Side-chain changes in a minibinder against a Borrelia DUF2634 protein

A tryptophan in a loop is the most distinctive residue of this site on the Borrelia DUF2634 domain-containing protein. Beside it lies a helix that runs from an acidic patch into a hydrophobic one. All structures and binding outcomes here are computed, not measured.

Target sequence: MDIKVNDNFDCILNGGLKLIDAIEEQKQTLFLYLKLPKGSLSWDKAYGVDYDTLLKILKLRDKPRLEFFFTTIATELQLNLSNIETTYLKGRVGVSLYFTQGDFLEMEFSI

Starting binder, 68 residues: SEVDKQFDELLDSFEKILKEAKKNGASKEELRELIKEFLSKIIRFFRKNGVKLTDEYADKVIKALESV

Structure prediction before any mutation:
Amino acid sequence: MDIKVNDNFDCILNGGLKLIDAIEEQKQTLFLYLKLPKGSLSWDKAYGVDYDTLLKILKLRDKPRLEFFFTTIATELQLNLSNIETTYLKGRVGVSLYFTQGDFLEMEFSI
Amino acid sequence: SEVDKQFDELLDSFEKILKEAKKNGASKEELRELIKEFLSKIIRFFRKNGVKLTDEYADKVIKALESV
């Protein structure tokens, strides 16, 4: 029998594989949340990602402010983000959001 | 496909739940908690079915939220 039940890793291993499942769930949660810009919900215009502020932070290369921006999101979504890296290249910036165990999400913006 | 049909039914169900809660005076905080539960169930749906959460599926989720 393949181990694919919703809590199947509890049967095989200690907390290590269960943490990997939790990290994947966190990445997918962040992925969905990033698709929701602030102001998109008419019934709650304050909810969502403030991309206008994020782009200003990236243009200024304000790393402490960037860390605060994503730490606030991580707290709201209960994410285990470990590090944030940026790469600037010819009017674009890549943002890599690292989770524990080295897994990450990448975004790219024109600035 | 059967997965697409089940996903559409899941979205319809969550949209109705959110609309009813909003109609009945649920606070913004209560609606945000329902959204988190909804996202968790969507993620579990894709994991259970072995289907990748693509941009197309994500856009449908966002559209459903916008319609509430």

The binder meets the target mainly through its second and third helices, with K22, L31, I35 and V68 gathered around the tryptophan, target W43. Every change is made to the binder, and each variant is built on and compared with the current lead, initially the starting design.

If S40G/L53V is applied, predicted binding goes down. In the binder's loop, leucine 53 rests on target F31 and L32, whereas the shorter valine meets F31 and Q28 and loses L32. Position 40 only grazes target E25 either way. Lost hydrophobic reach or a glycine destabilizing helix 2 could be responsible.

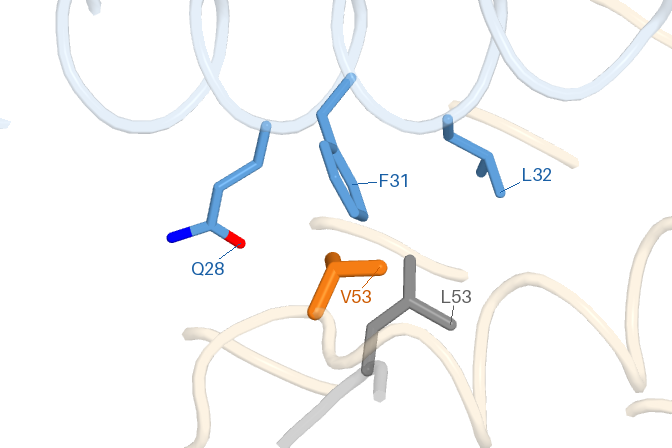
L53V beside target Q28, F31 and L32, with the old side chain gray, the new one orange and target residues blue. Each close-up shows one of several predicted models, with close polar atoms joined by dashes; a bond that most other predictions lack is treated as absent in the text.

Carrying K28L/I42V, the binder improves in predicted binding and becomes the current lead. Both changes lie in helix 2. Leucine rests against target D44 as lysine did, valine comes just within reach of target L32, and binder R47 gains contact with target E25. These small shifts do not clearly explain the gain.

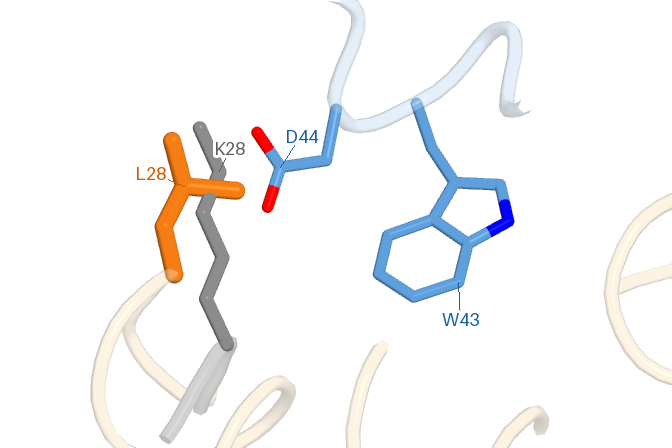
K28L with target W43 and D44.

According to the model, L53I/E66K likely diminishes binding. Isoleucine keeps target L32 but trades F31 for Q28, while position 66 in helix 3 stays marginal to target S40 and L41. Like valine, this β-branched residue covers only one of leucine's two hydrophobic partners, though the charge reversal may also contribute.

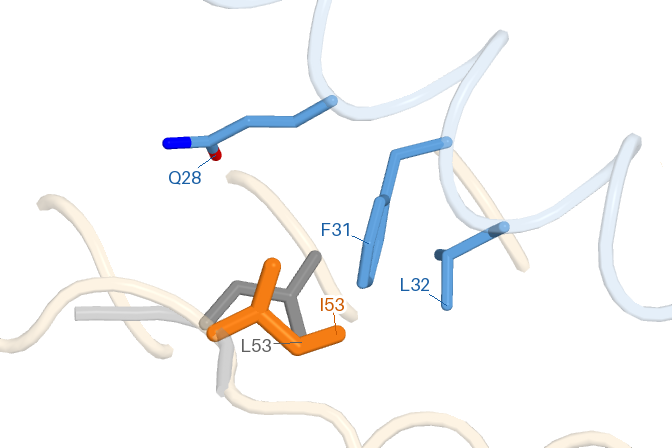
L53I with target Q28, F31 and L32.

With R44V, predicted binding falls sharply. This helix 2 arginine only brushes target E25 and valine makes no steady contact, but binder R47 also loses its hold on target E24 and E25. The direct contact hardly accounts for so large an effect. Positive charge near the acidic patch may matter, as may valine's poor fit to helices.

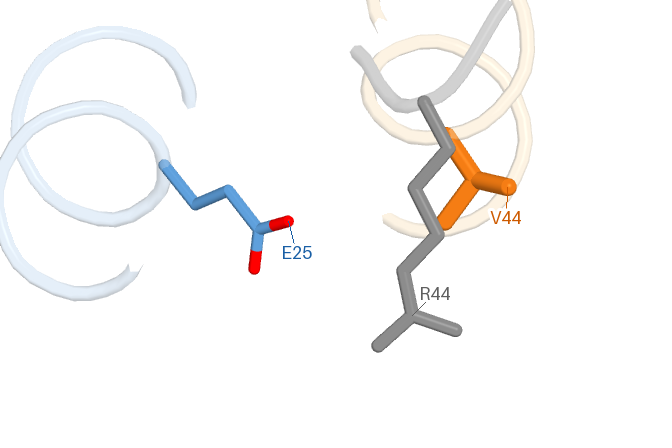
R44V with target E25.

The variant carrying V61H/E66S, both in helix 3, is strongly impaired in modelled binding. Histidine edges up to target L32, where valine has no steady contact in the current lead, and binder I43 loses its contact with that leucine. Serine remains peripheral, like the glutamate. A bulky polar ring may disturb the hydrophobic packing, but neither change is tested alone.

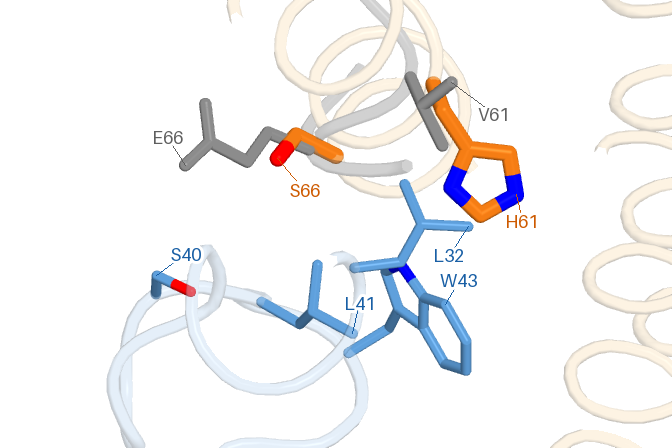
V61H and E66S with target L32, S40, L41 and W43.

The model suggests that R47Y/D55F greatly weakens binding. Two salt bridges disappear, from binder R47 in helix 2 to target D21 and from binder D55 in helix 3 to target K35. The pose shifts, with tyrosine lying against target C11, I12, I20 and E24, and phenylalanine against F31. The new aromatic contacts apparently cannot replace the charge pairs.

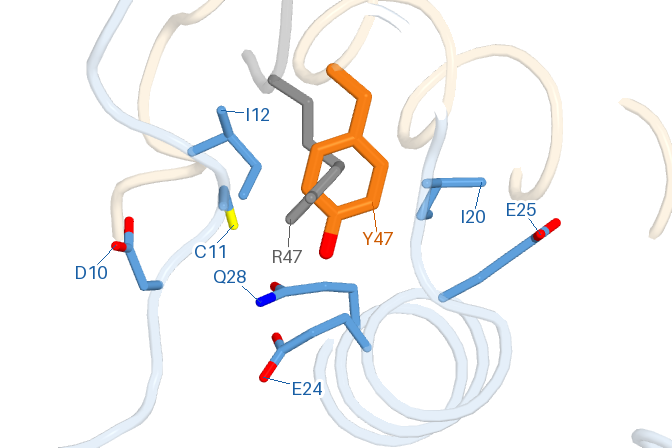
R47Y with target residues including C11, I12, I20 and E24.

If R32L/I35L is introduced in helix 2, predicted binding drops steeply. In the current lead, binder R32 forms a salt bridge with target D44 and leans on Y47, while binder I35 fits against target W43 and Y47. The variant cannot be placed with confidence, so its contacts are unknown. Removing a charge and reshaping its neighbor may together unsettle the grip on this loop.

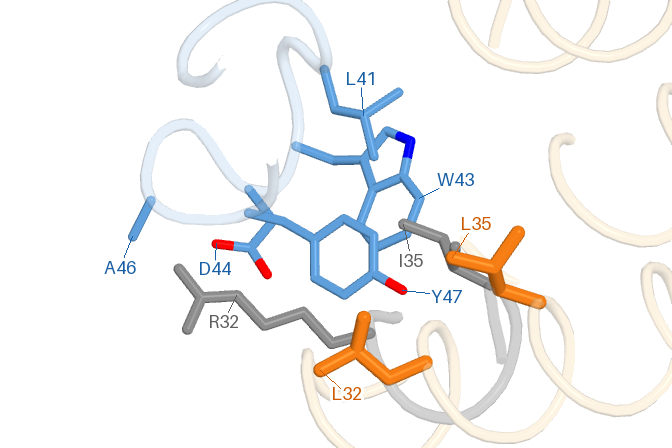
R32L and I35L with target W43, D44, Y47 and nearby residues.

Carrying L28N/V42I, the binder is expected to bind less well. Asparagine still lies against target D44, and the restored isoleucine gives up valine's light contact with target L32. Either that loss or asparagine's low helix propensity could underlie the decline.

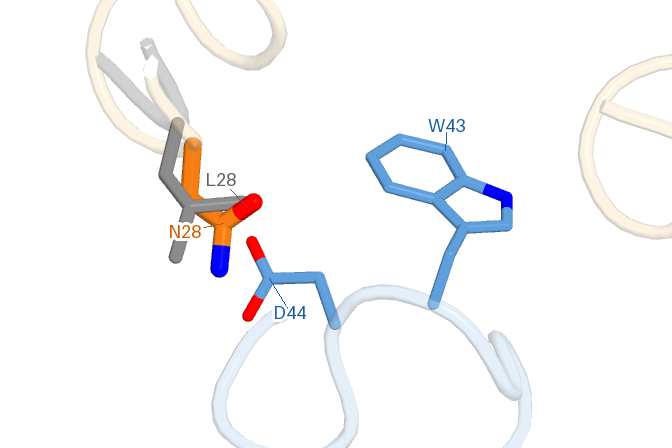
L28N with target W43 and D44.

From what the model says, L39F/I43Y likely enhances binding, and this variant becomes the current lead. In helix 2, phenylalanine keeps leucine's contact with target L32. Tyrosine gives up isoleucine's contacts with target T29 and L32 but extends along D21, E24, E25 and Q28, hydrogen bonding to the side chain and backbone of D21. Binder S40 also gains a hydrogen bond to target E25. Broader coverage of the target helix is a plausible cause, though the credit belongs to the pair.

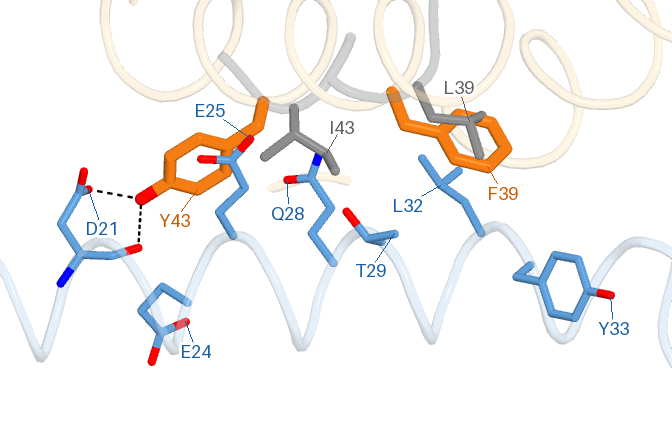
L39F and I43Y with target D21, E24, E25, Q28, T29, L32 and Y33.

If K22E/Y43K is applied, predicted binding goes far down. Lysine 22 in helix 1 lies against target W43, which glutamate scarcely reaches. At binder position 43, lysine hydrogen bonds to target T29 and the E25 backbone but abandons D21 and E24. Both changes shrink existing contacts, and an acidic neighborhood is evidently no guarantee that lysine will help.

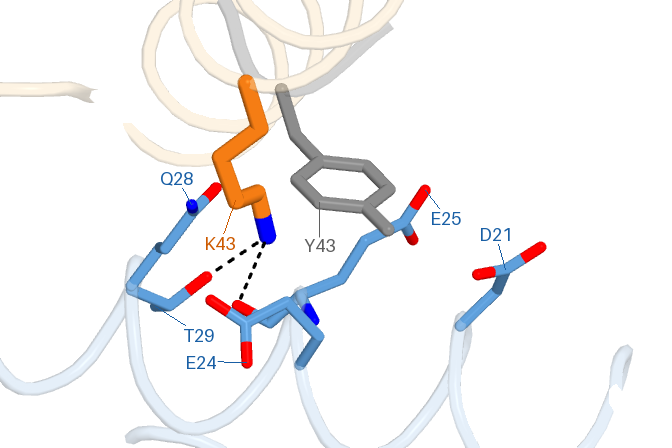
Y43K with target D21, E24, E25, Q28 and T29.

With R32V/R47S, the binder is impaired in modelled binding. Valine retains target Y47 but cannot pair with D44, and serine loses the salt bridge to target D21 with nothing in its place. The backbone hydrogen bond from binder L65 to target W43 also goes. Again, a loss accompanies the removal of two charge pairs.

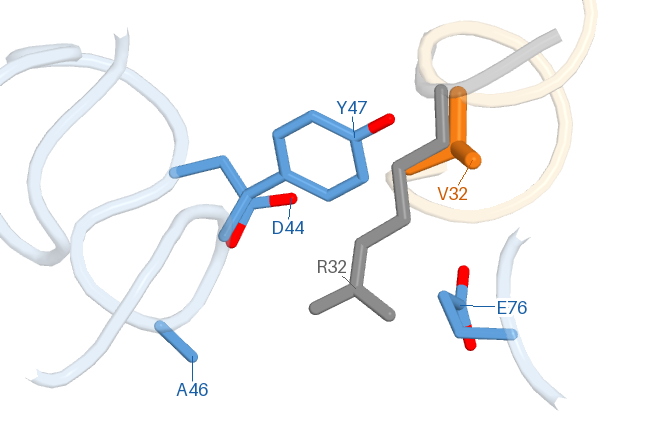
R32V with target D44, A46, Y47 and E76.

The model indicates that the reversion L28K has little effect on binding, so leucine stays. Either side chain rests on target D44 without a salt bridge. This hints that I42V drove the earlier paired gain, although the surrounding sequence has since changed.

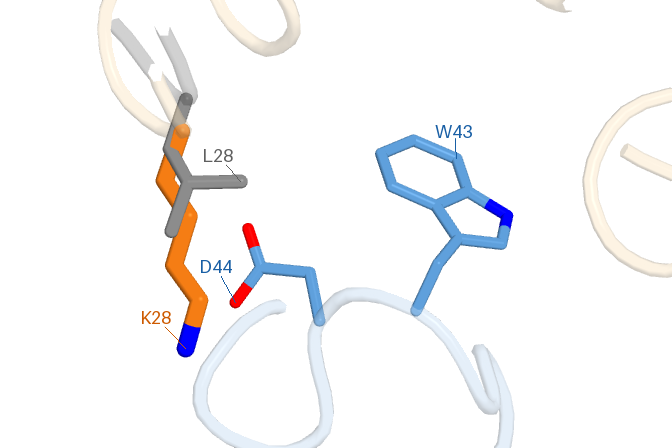
L28K with target W43 and D44.

If Y43F is made, predicted binding stays about flat, and tyrosine is retained. Phenylalanine loses both hydrogen bonds to target D21 yet covers the same four residues, and binder L18 picks up target W43. The ring therefore seems to matter more than its hydroxyl.

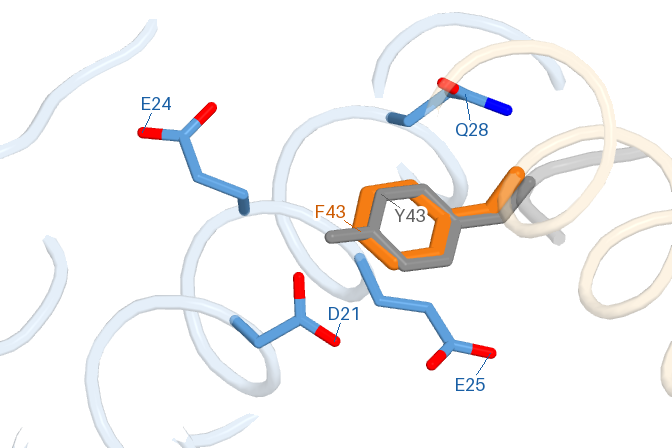
Y43F with target D21, E24, E25 and Q28.

Carrying S40K alone, the binder gains in predicted binding and takes over as the current lead. Lysine replaces serine's hydrogen bond to target E25 with packing, and binder Y43 loses its bond to the D21 backbone. Meanwhile binder F39 gains target T29 and Y33, and binder K36 gains target L77. Helix 2 appears to seat more fully, perhaps helped by positive charge near the glutamate.

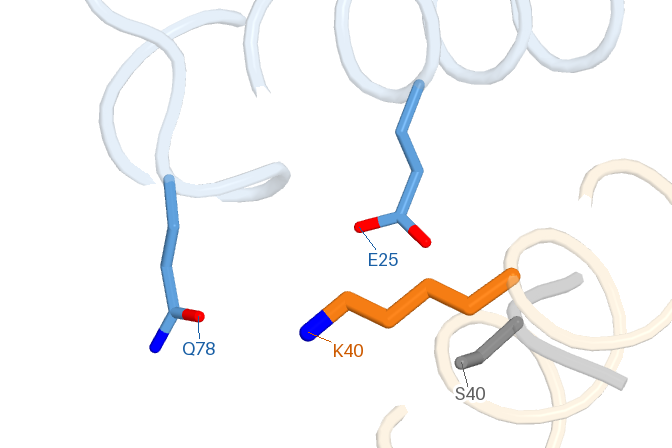
S40K with target E25 and Q78.

By the model's estimate, K40S/I62W likely reduces binding. Serine restores the hydrogen bond to target E25. In helix 3, tryptophan keeps isoleucine's contacts with target K35 and L36 and adds Y47 and L32, including a backbone hydrogen bond to the latter. However, binder K36 loses target L77 and its salt bridge to E76. Since K40S undoes a favorable change, the tryptophan's own effect is uncertain.

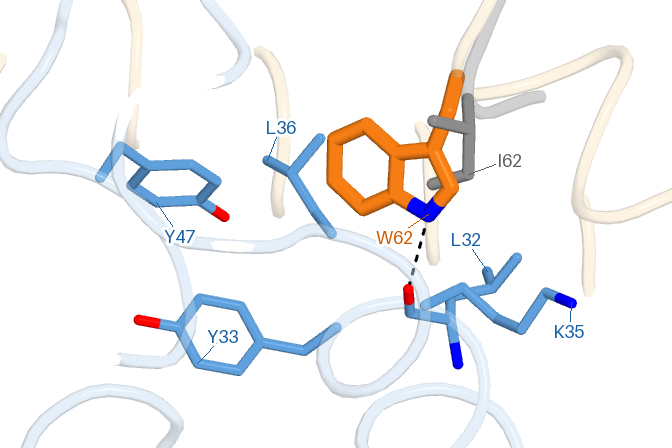
I62W with target L32, Y33, K35, L36 and Y47.

If L53R/L65K is applied, predicted binding declines severely. Binder L53 had covered target Q28, F31 and L32, while L65 in helix 3 lay at the fringe of target L41 and W43. The variant yields no reliable placement, plausibly because both changes bring charge to hydrophobic surfaces.

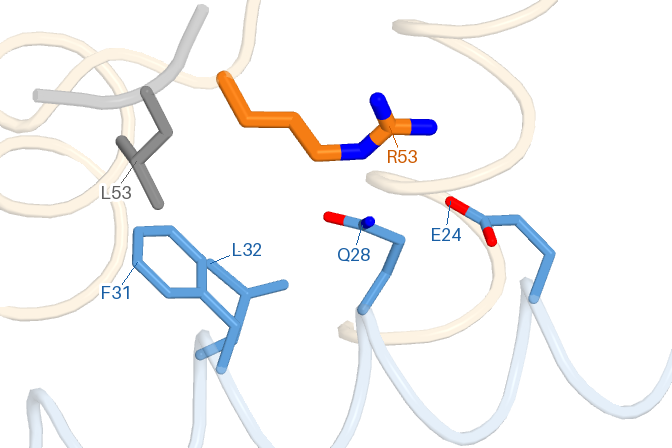
L53R with target E24, Q28, F31 and L32.

The best design overall carries K28L/L39F/S40K/I42V/I43Y. It has a confidently modelled interface and is predicted to bind far better than the start.

Final binder: SEVDKQFDELLDSFEKILKEAKKNGASLEELRELIKEFFKKVYRFFRKNGVKLTDEYADKVIKALESV

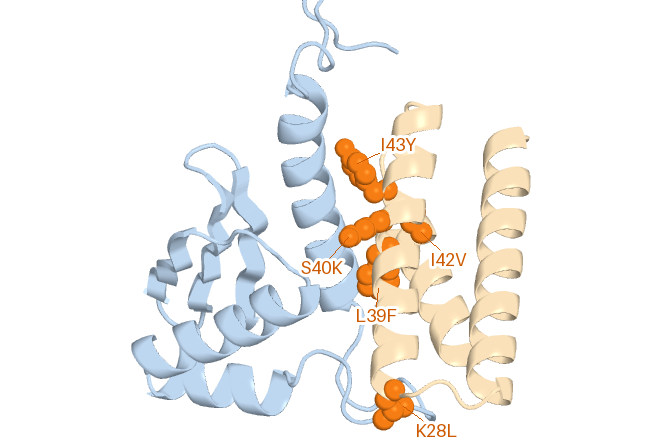
The final complex, with the target pale blue, the binder pale orange and side chains that differ from the start as orange spheres.

The predictions favor a binder that brings positive charge and an aromatic ring to the target's acidic patch. Binder K40 and R44 face target E25, with R44 forming a salt bridge in the final design, R47 pairs with target D21, and tyrosine or phenylalanine at 43 lies along the helix. Further salt bridges join binder R32 to target D44, binder K36 to target E76, and binder D55 and D59 to target K35.

The hydrophobic patch at target F31 and L32 is best served by binder F39, V42, L53, A58 and V61, with I62 alongside. Around target W43, the favored designs keep binder K22, L31, I35 and V68, while position 28 accepts leucine or lysine. Valine at 44 is disfavored on its own. Evidence from paired changes also argues against removing salt bridges, replacing leucine 53 with a β-branched or charged residue, putting histidine at 61, or exchanging the ring at 43 for lysine.